Client: The target is a DUF2528 family protein from Enterobacterales.

Target sequence: MSDVKRYEIIWDAHEDAPVLTVEIDHSICTDVSLHQINNFFINAEDRYLDSDCDITVTVLKMLAVFCFTEQTYQGWNVEGLIDLFKDGNVEGWPPMNGSEGIKILACDVPGVHYDDMEVEEVS

Starting nanobody, numbered sequentially along the chain: EVQLLESGGGEVQPGGSLRLSCAASGFTFSDYYMSWYRQAPGKQREWVSTINFNGYASYAESVKGRFTISRDNAKNTLYLQMSSLRAEDTAVYYCAAREATDDLFSRTFGSSVDYWGQGTLVTVKP

Structure prediction before any mutation:
């Protein structure tokens, strides 16, 4: 039986409030799978505790940091972003095409704008 | 001097099993993510599996459920237990090491390998 849920992860602190949209089939991408993703990277316990011990929130925040960072540098369309994860090319992450129960549906490109910069002499 | 020395390759029948080892020296093994890569004749080198310093592992889809990566930090040794071997698993298998970064998600894709082994040949008969 499928257990599909759709999530939006919003970078509220950023002026543009970019959004990552992800779909998880929890009957395939289980809590065990999500814990394995988190535990592959350093500081896993701190992330889990900071997210009130919600492993789905933990992993989705991790994915959003990766995707928004990548998009700041590269600006992939959604198909290109998904293709980064094919064949295990991003260590520690499953494919993002839904084959293992997690699928990127959309990801905004965060802006880094010249006009947002301010300069202050501090000495 | 850093060395990664693979062993355990050989010929095996389809459906068979084989265990690869990689003896490491010249760096602090427990600070490194350890990986296996493989290269079939005429193909590009492809990632097989990575294990972090605490024993958590990630696998390529083509080997998931059939291969198990492990490490013994006391012996500075990386292992790959291969089961249910298929003809497409025929390749030279390479041990690889990269130092863990403290950045939460910096550059986990397009891996930046610091050290490579010389490889060990695995042949699965057709």
């Amino acid at each position: 039986m499928s257990d599909v849920k759709r999530y939006e992860i919003i970078w509220d602190a950023h002026e543009d409030a970019p959004v990552l949209t992800v779909e998880i089939d929890h009957s395939i991408c289980t809590d065990v799978s999500l814990h394995q993703i988190n535990n592959f990277f350093i500081n896993a316990e701190d992330r889990y505790l900071d997210s009130d011990c919600d492993i789905t929130v933990t992993v989705l925040k991790m994915l959003a940091v990766f995707c928004f960072t990548e998009q700041t540098y590269q600006g992939w369309n959604v198909e290109g972003l998904i293709d980064l994860f094919k064949d295990g090319n991003v260590e520690g992450w499953p494919p993002m095409n839904g084959s293992e129960g997690i699928k990127i549906l959309a990801c905004d490109v965060p802006g880094v704008h010249y006009d947002d910069m301010e300069v202050e002499e501090v000495s | 001097e850093v060395q990664l020395l693979e062993s355990g390759g050989g010929e095996v029948q389809p459906g068979g099993s084989l265990r690869l080892s990689c003896a490491a020296s010249g760096f602090t093994f427990s600070d490194y993510y350890m990986s296996w890569y493989r290269q079939a004749p005429g193909k590009q080198r492809e990632w097989v599996s990575t294990i972090n310093f605490n024993g958590y592992a990630s696998y390529a889809e083509s080997v998931k459920g059939r291969f198990t990566i492990s490490r013994d930090n006391a012996k500075n040794t990386l292992y790959l237990q291969m089961s249910s071997l298929r003809a497409e698993d025929t390749a030279v298998y390479y041990c690889a090491a990269r130092e863990a970064t403290d950045d939460l998600f910096s550059r986990t894709f397009g891996s930046s390998v610091d050290y490579w082994g010389q490889g060990t040949l695995v042949t699965v008969k057709p």

Consultant: Every structure and binding effect discussed here is computed, not measured.

Client: What does p.Thr108Val do to the binder?

Consultant: It is predicted to be harmless, and the starting design remains the current lead. In CDR3, Thr108 only grazes target Asn89, Val90 and Glu91. Valine rests against Asn89 and Glu91, and its backbone hydrogen-bonds to that of Asn89, but this closer contact brings no clear advantage.

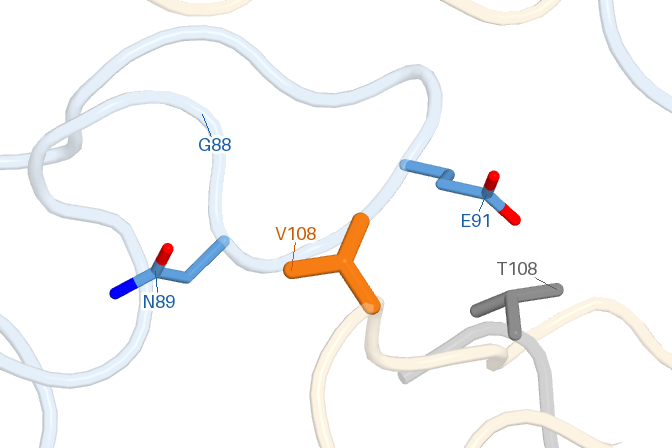
The p.Thr108Val site, with the old side chain gray, the new one orange, and target Gly88, Asn89 and Glu91 blue. Each close-up shows one of several predicted models, with close polar atoms joined by dashes; the text goes by what most predictions agree on, which may be fewer bonds.

Client: How about p.Thr50Arg?

Consultant: That variant is predicted to bind more weakly. Thr50, in CDR2, touches target Phe40 and Glu91 and hydrogen-bonds to the latter. With arginine, the binder cannot be placed reliably. Its charge might suit Glu91, but its length probably does not fit.

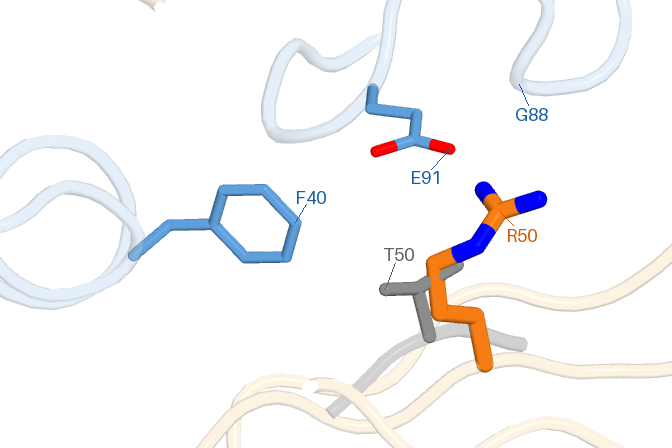
The p.Thr50Arg site with target Phe40, Gly88 and Glu91.

Client: And p.Arg98Lys + p.Thr108Leu?

Consultant: This CDR3 pair underperforms in silico. It replaces the arginine that forms a salt bridge with target Glu91, along with the lightly engaged threonine. The resulting complex is uncertain, and neither mutation can be blamed alone.

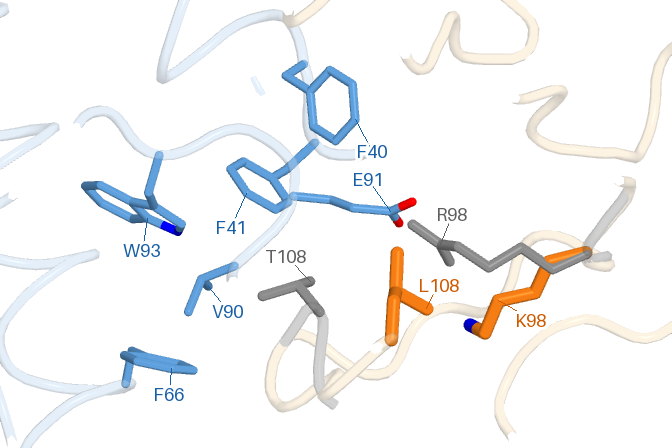
The p.Arg98Lys + p.Thr108Leu variant laid onto the earlier pose, with target residues including Phe40, Val90 and Glu91.

Client: What happens with p.Thr50Asn?

Consultant: It is predicted to be harmful. Asparagine can form hydrogen bonds too, yet no dependable binding arrangement emerges. Polarity alone seems insufficient to replace threonine against target Phe40 and Glu91.

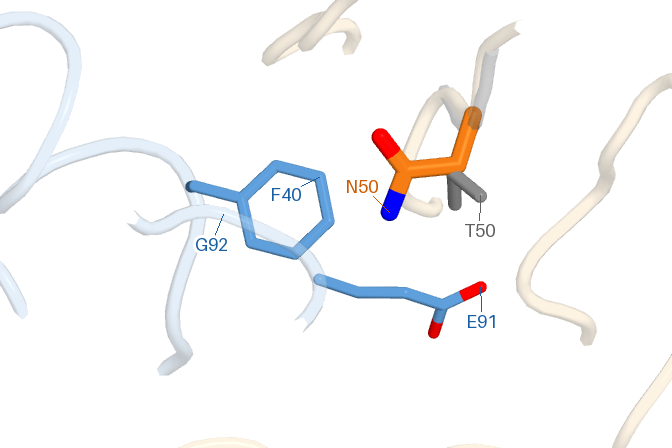
The p.Thr50Asn variant laid onto the earlier pose, with target Phe40, Glu91 and Gly92.

Client: How does p.Leu104Ile fare?

Consultant: It performs about equally in silico, so the current lead stands. Leu104 in CDR3 lies against target Arg47, whereas isoleucine hardly reaches it. That particular contact appears to matter little.

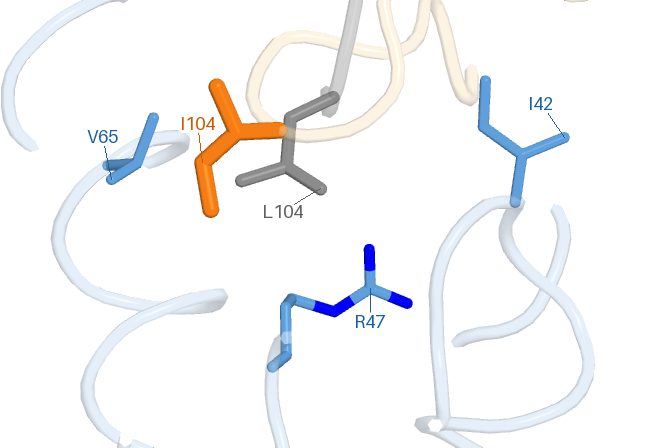
The p.Leu104Ile site with target Ile42, Arg47 and Val65.

Client: What about p.Ser106Val?

Consultant: This variant is predicted to bind far more tightly and becomes the current lead. Ser106 in CDR3 has no stable contact, while Val106 makes a backbone-to-backbone hydrogen bond with target Glu91. Nearby, binder Leu104 gains a hydrogen bond from its backbone to target Trp93, and binder Thr108 gains one to the backbone of target Gly88, although framework Trp47 loses its packing against Glu91. Valine's branched side chain favors an extended backbone, so it may hold the loop in a shape that pairs with the target.

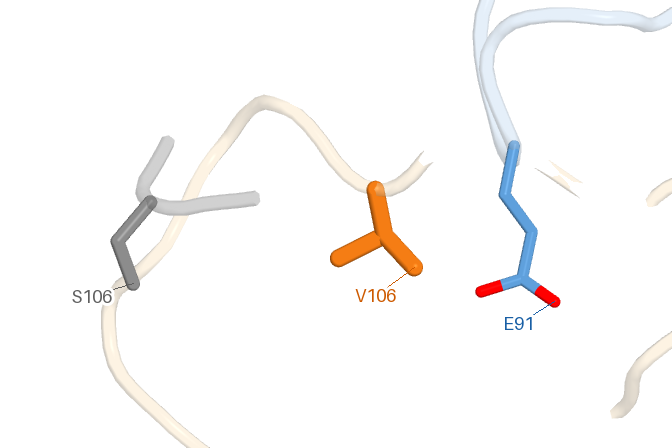
The p.Ser106Val site with target Glu91, the old binder laid onto the new pose.

Client: What is the effect of p.Phe53Met?

Consultant: It outperforms the current lead in silico and is carried forward with Val106. Phe53 in CDR2 leans on target Ile42, while methionine only brushes it. The contacts do not explain the gain.

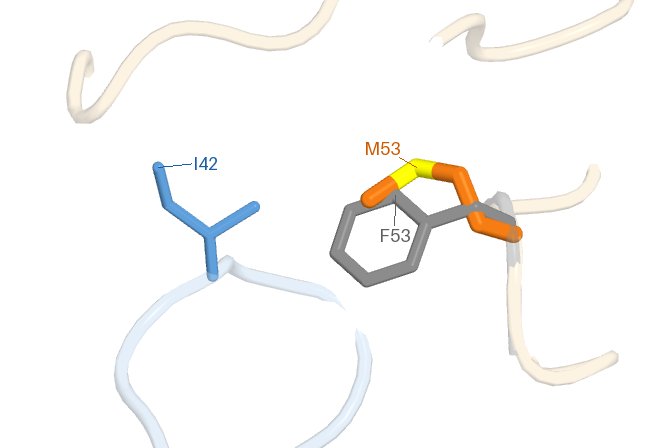
The p.Phe53Met site with target Ile42.

Client: And p.Thr108Leu by itself?

Consultant: It is predicted to weaken binding. In the current lead, Thr108 hydrogen-bonds to the backbones of target Gly88 and Asn89 and sits against Asn89 and Glu91. Leucine keeps just a glancing contact with Asn89, and a new hydrogen bond from binder Trp47 to Glu91 apparently cannot compensate. Since valine is tolerated in the starting design, a compact shape that branches near the backbone may matter here.

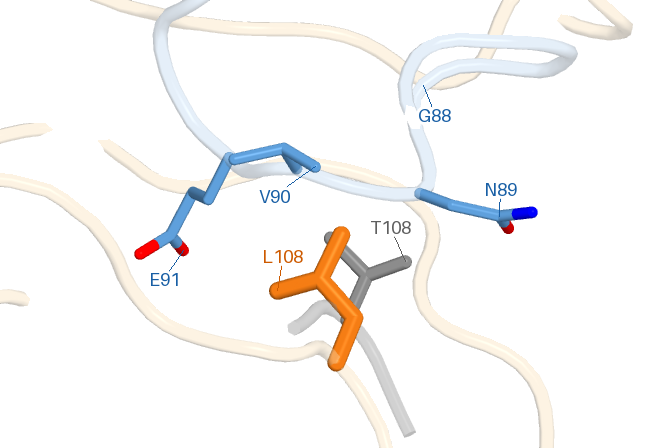
The p.Thr108Leu site with target Gly88, Asn89, Val90 and Glu91.

Client: What does p.Tyr33Glu do?

Consultant: It is predicted to be very harmful. Tyr33 in CDR1 lies against target Phe40 and hydrogen-bonds to its backbone. Glutamate makes no lasting contact, and the binder sits differently. A charged group is probably a poor substitute for a ring beside phenylalanine.

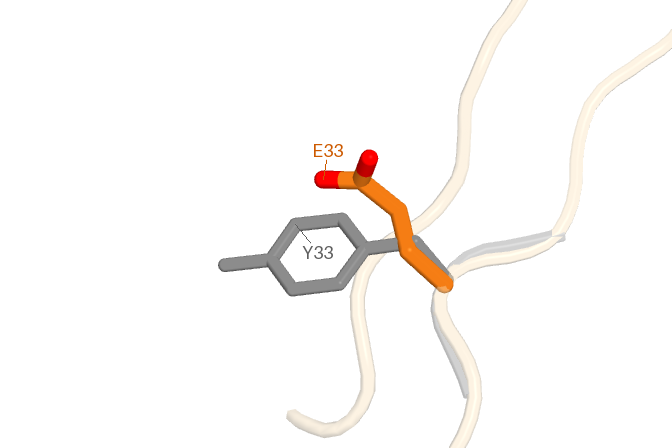
The p.Tyr33Glu site, the old binder laid onto the new pose, with no target residue near enough to draw.

Client: And p.Tyr33Ile?

Consultant: It underperforms by a wide margin in silico, leaving no trustworthy model of the complex. Hydrophobicity alone therefore seems inadequate. Target Phe40 probably favors tyrosine's combination of aromatic ring and hydrogen-bonding hydroxyl.

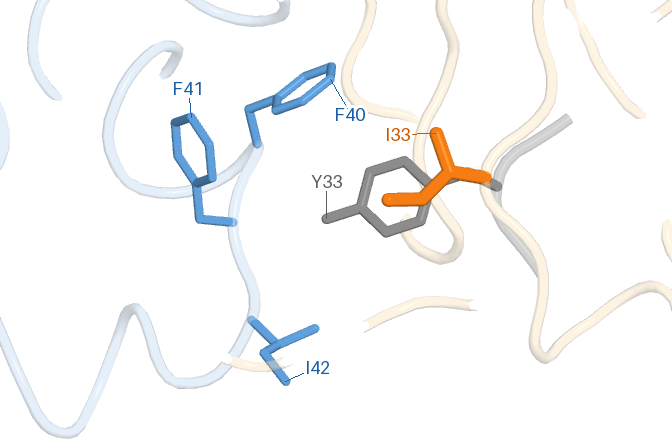
The p.Tyr33Ile site with target Phe40, Phe41 and Ile42.

Client: How does p.Arg98Pro compare?

Consultant: It is predicted to bind far more weakly. The salt bridge to target Glu91 disappears, and proline offers no steady contact. Binder Leu104 also loses its hold on target Phe41, Met62 and Trp93, suggesting that proline's rigid backbone distorts CDR3. New contacts from binder Trp47 and Ser58 to Glu91, and from binder Glu61 to target Asp87, do not rescue it.

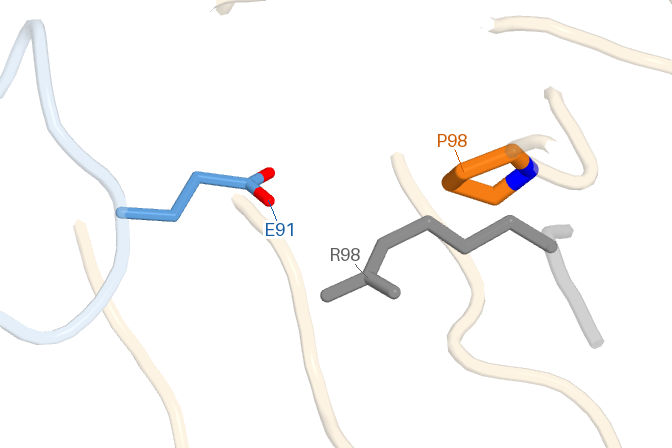
The p.Arg98Pro site with target Glu91.

Client: What about p.Thr101Asp?

Consultant: It is predicted to be harmless, leaving the current lead unchanged. Either residue at this CDR3 position only skims target Ile42. Binder Arg107 loses its salt bridge with target Glu70, which suggests that bridge is dispensable.

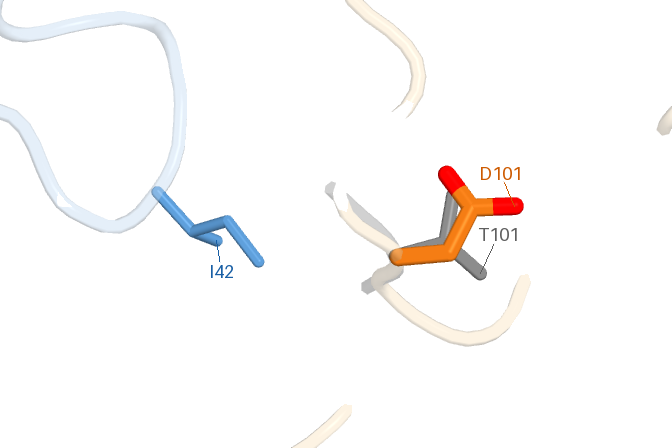
The p.Thr101Asp site with target Ile42.

Client: What comes of p.Thr50Glu?

Consultant: Much weaker binding is predicted. Glutamate still touches target Phe40, but it replaces threonine's hydrogen bond to target Glu91 with a nearby like charge. Binder Asn52 also loses packing against Phe40, and binder Tyr56 its hydrogen bond to target Asn39. Repulsion probably compounds the poor fit of a larger residue.

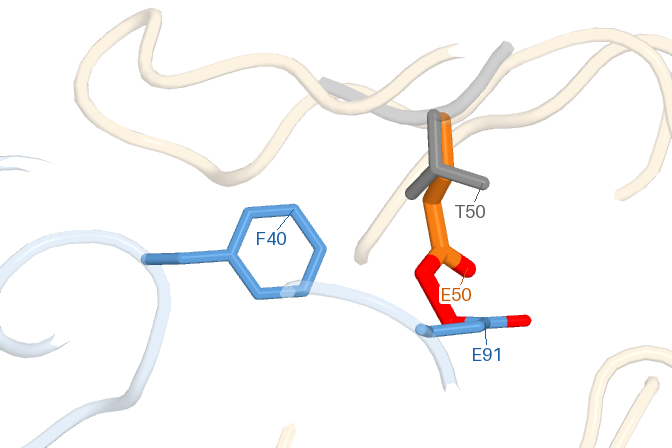
The p.Thr50Glu site with target Phe40 and Glu91.

Client: How about p.Tyr56Trp + p.Phe109Asp?

Consultant: The pair is predicted to be helpful, and both mutations enter the current lead. In CDR2, Tyr56 touches and hydrogen-bonds to target Asn39; tryptophan gives up that bond but spreads its larger ring across Gln36 and Asn39. Position 109 in CDR3 has no stable contact before or after. Binder Tyr33 gains packing against target Ile42 and a hydrogen bond to its backbone, and binder Leu104 reaches target Val65, while binder Asn52 loses packing against target Phe40. Neither mutation can take sole credit.

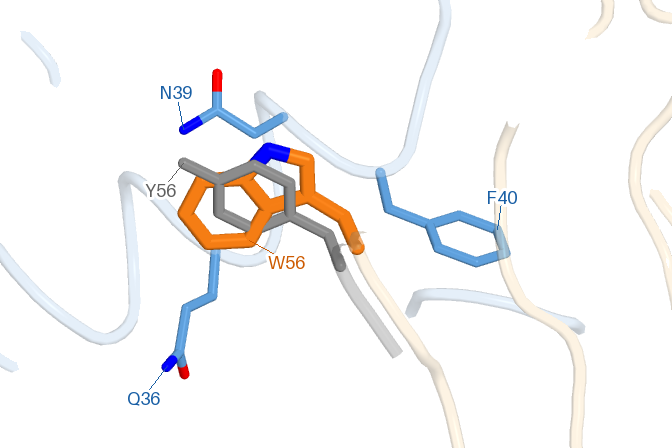
The p.Tyr56Trp site with target Gln36, Asn39 and Phe40.

Client: And p.Thr50His?

Consultant: It underperforms heavily in silico. Histidine still touches target Phe40 and Glu91 but lacks threonine's hydrogen bond. Binder Tyr33 lets go of target Ile42 and binder Trp47 loses packing against Glu91, although binder Asn52 and Trp56 settle against Phe40. As with arginine, asparagine and glutamate, the likely lesson is that this spot needs threonine's small size and well-placed hydroxyl.

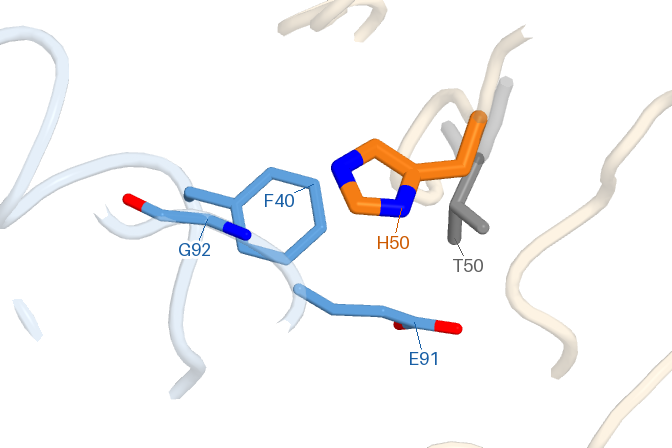
The p.Thr50His site with target Phe40, Glu91 and Gly92.

Client: What happens with p.Trp56Tyr + p.Thr108Ile?

Consultant: This variant is predicted to bind more weakly. Tyr56 regains its hydrogen bond to target Asn39 and touches Phe40 instead of Gln36. Ile108 keeps the backbone pairing with target Asn89 but loses threonine's other hydrogen bonds to Gly88 and Asn89, and its contact with Val90. Binder Tyr33 also loses target Ile42, while binder Asn52 regains packing against Phe40. Either mutation, or both, could be responsible.

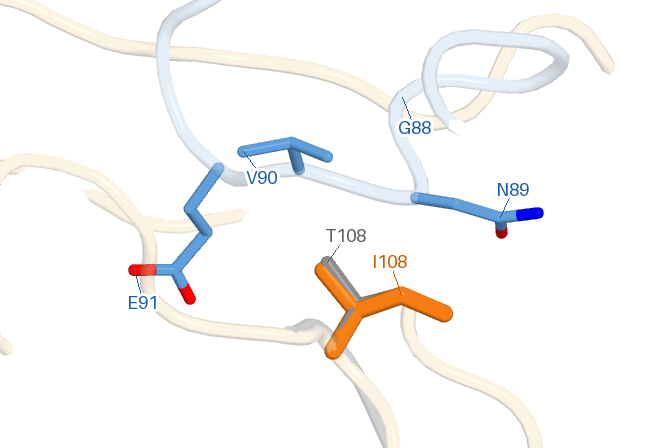
The p.Thr108Ile site with target Gly88, Asn89, Val90 and Glu91.

Client: What does p.Ser35Arg do?

Consultant: It is predicted to be harmless but is not carried forward. Ser35 in CDR1 scarcely reaches target Glu91, whereas arginine forms a salt bridge with it. However, binder Tyr33 loses target Ile42 and binder Trp47 loses packing against Glu91, so gains and losses may cancel.

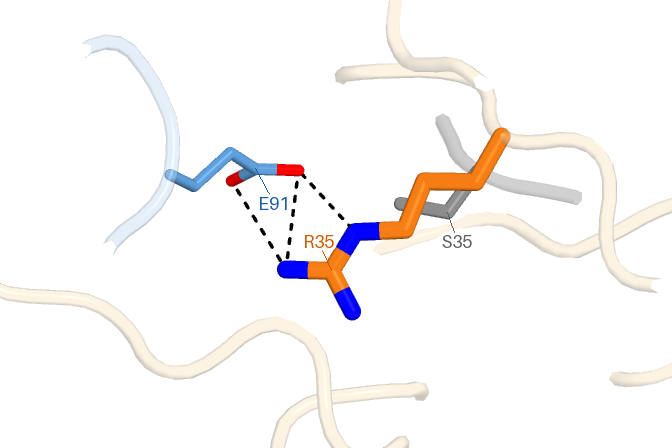
The p.Ser35Arg site with target Glu91.

Client: Which design ranks highest overall?

Consultant: The one carrying p.Phe53Met + p.Tyr56Trp + p.Ser106Val + p.Phe109Asp. It far outperforms the starting design in silico, and its interface is modelled with confidence.

Its sequence: EVQLLESGGGEVQPGGSLRLSCAASGFTFSDYYMSWYRQAPGKQREWVSTINMNGWASYAESVKGRFTISRDNAKNTLYLQMSSLRAEDTAVYYCAAREATDDLFVRTDGSSVDYWGQGTLVTVKP

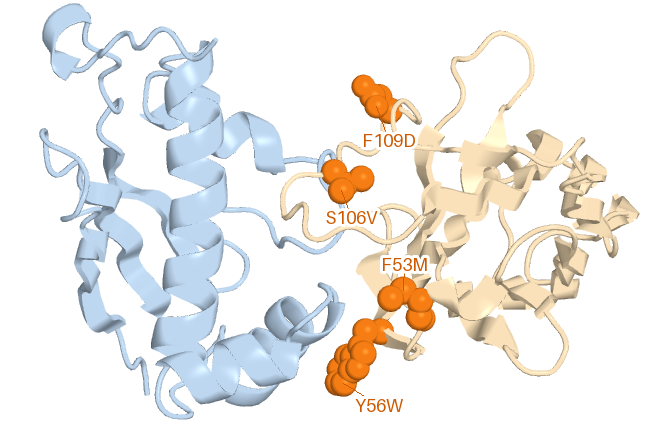
The whole final complex, with the target pale blue, the binder pale orange, and side chains that differ from the start as orange spheres.

Client: What does this target want from a binder?

Consultant: The predictions favor a grip on two patches. Around target Asn39, Phe40 and Ile42, they favor binder Tyr33, with its ring and hydroxyl, supported by hydrogen bonds from Asn52. Methionine is preferred to phenylalanine at 53, and a broad tryptophan at 56 is favored in company with Asp109.

Along the target loop from Gly88 to Trp93, they favor a small, hydrogen-bonding Thr50 and a positive Arg98 on the binder, both facing target Glu91. In CDR3, Val106 and Thr108 pair with that loop's backbone, while hydrophobic Leu104 and Phe105 cover target Phe41, Met62, Val65, Phe66 and Val90.

The predictions argue against larger or charged residues at binder position 50, losing tyrosine at 33, proline at 98 and leucine at 108. They also show no benefit from an extra salt bridge that comes at the cost of existing contacts.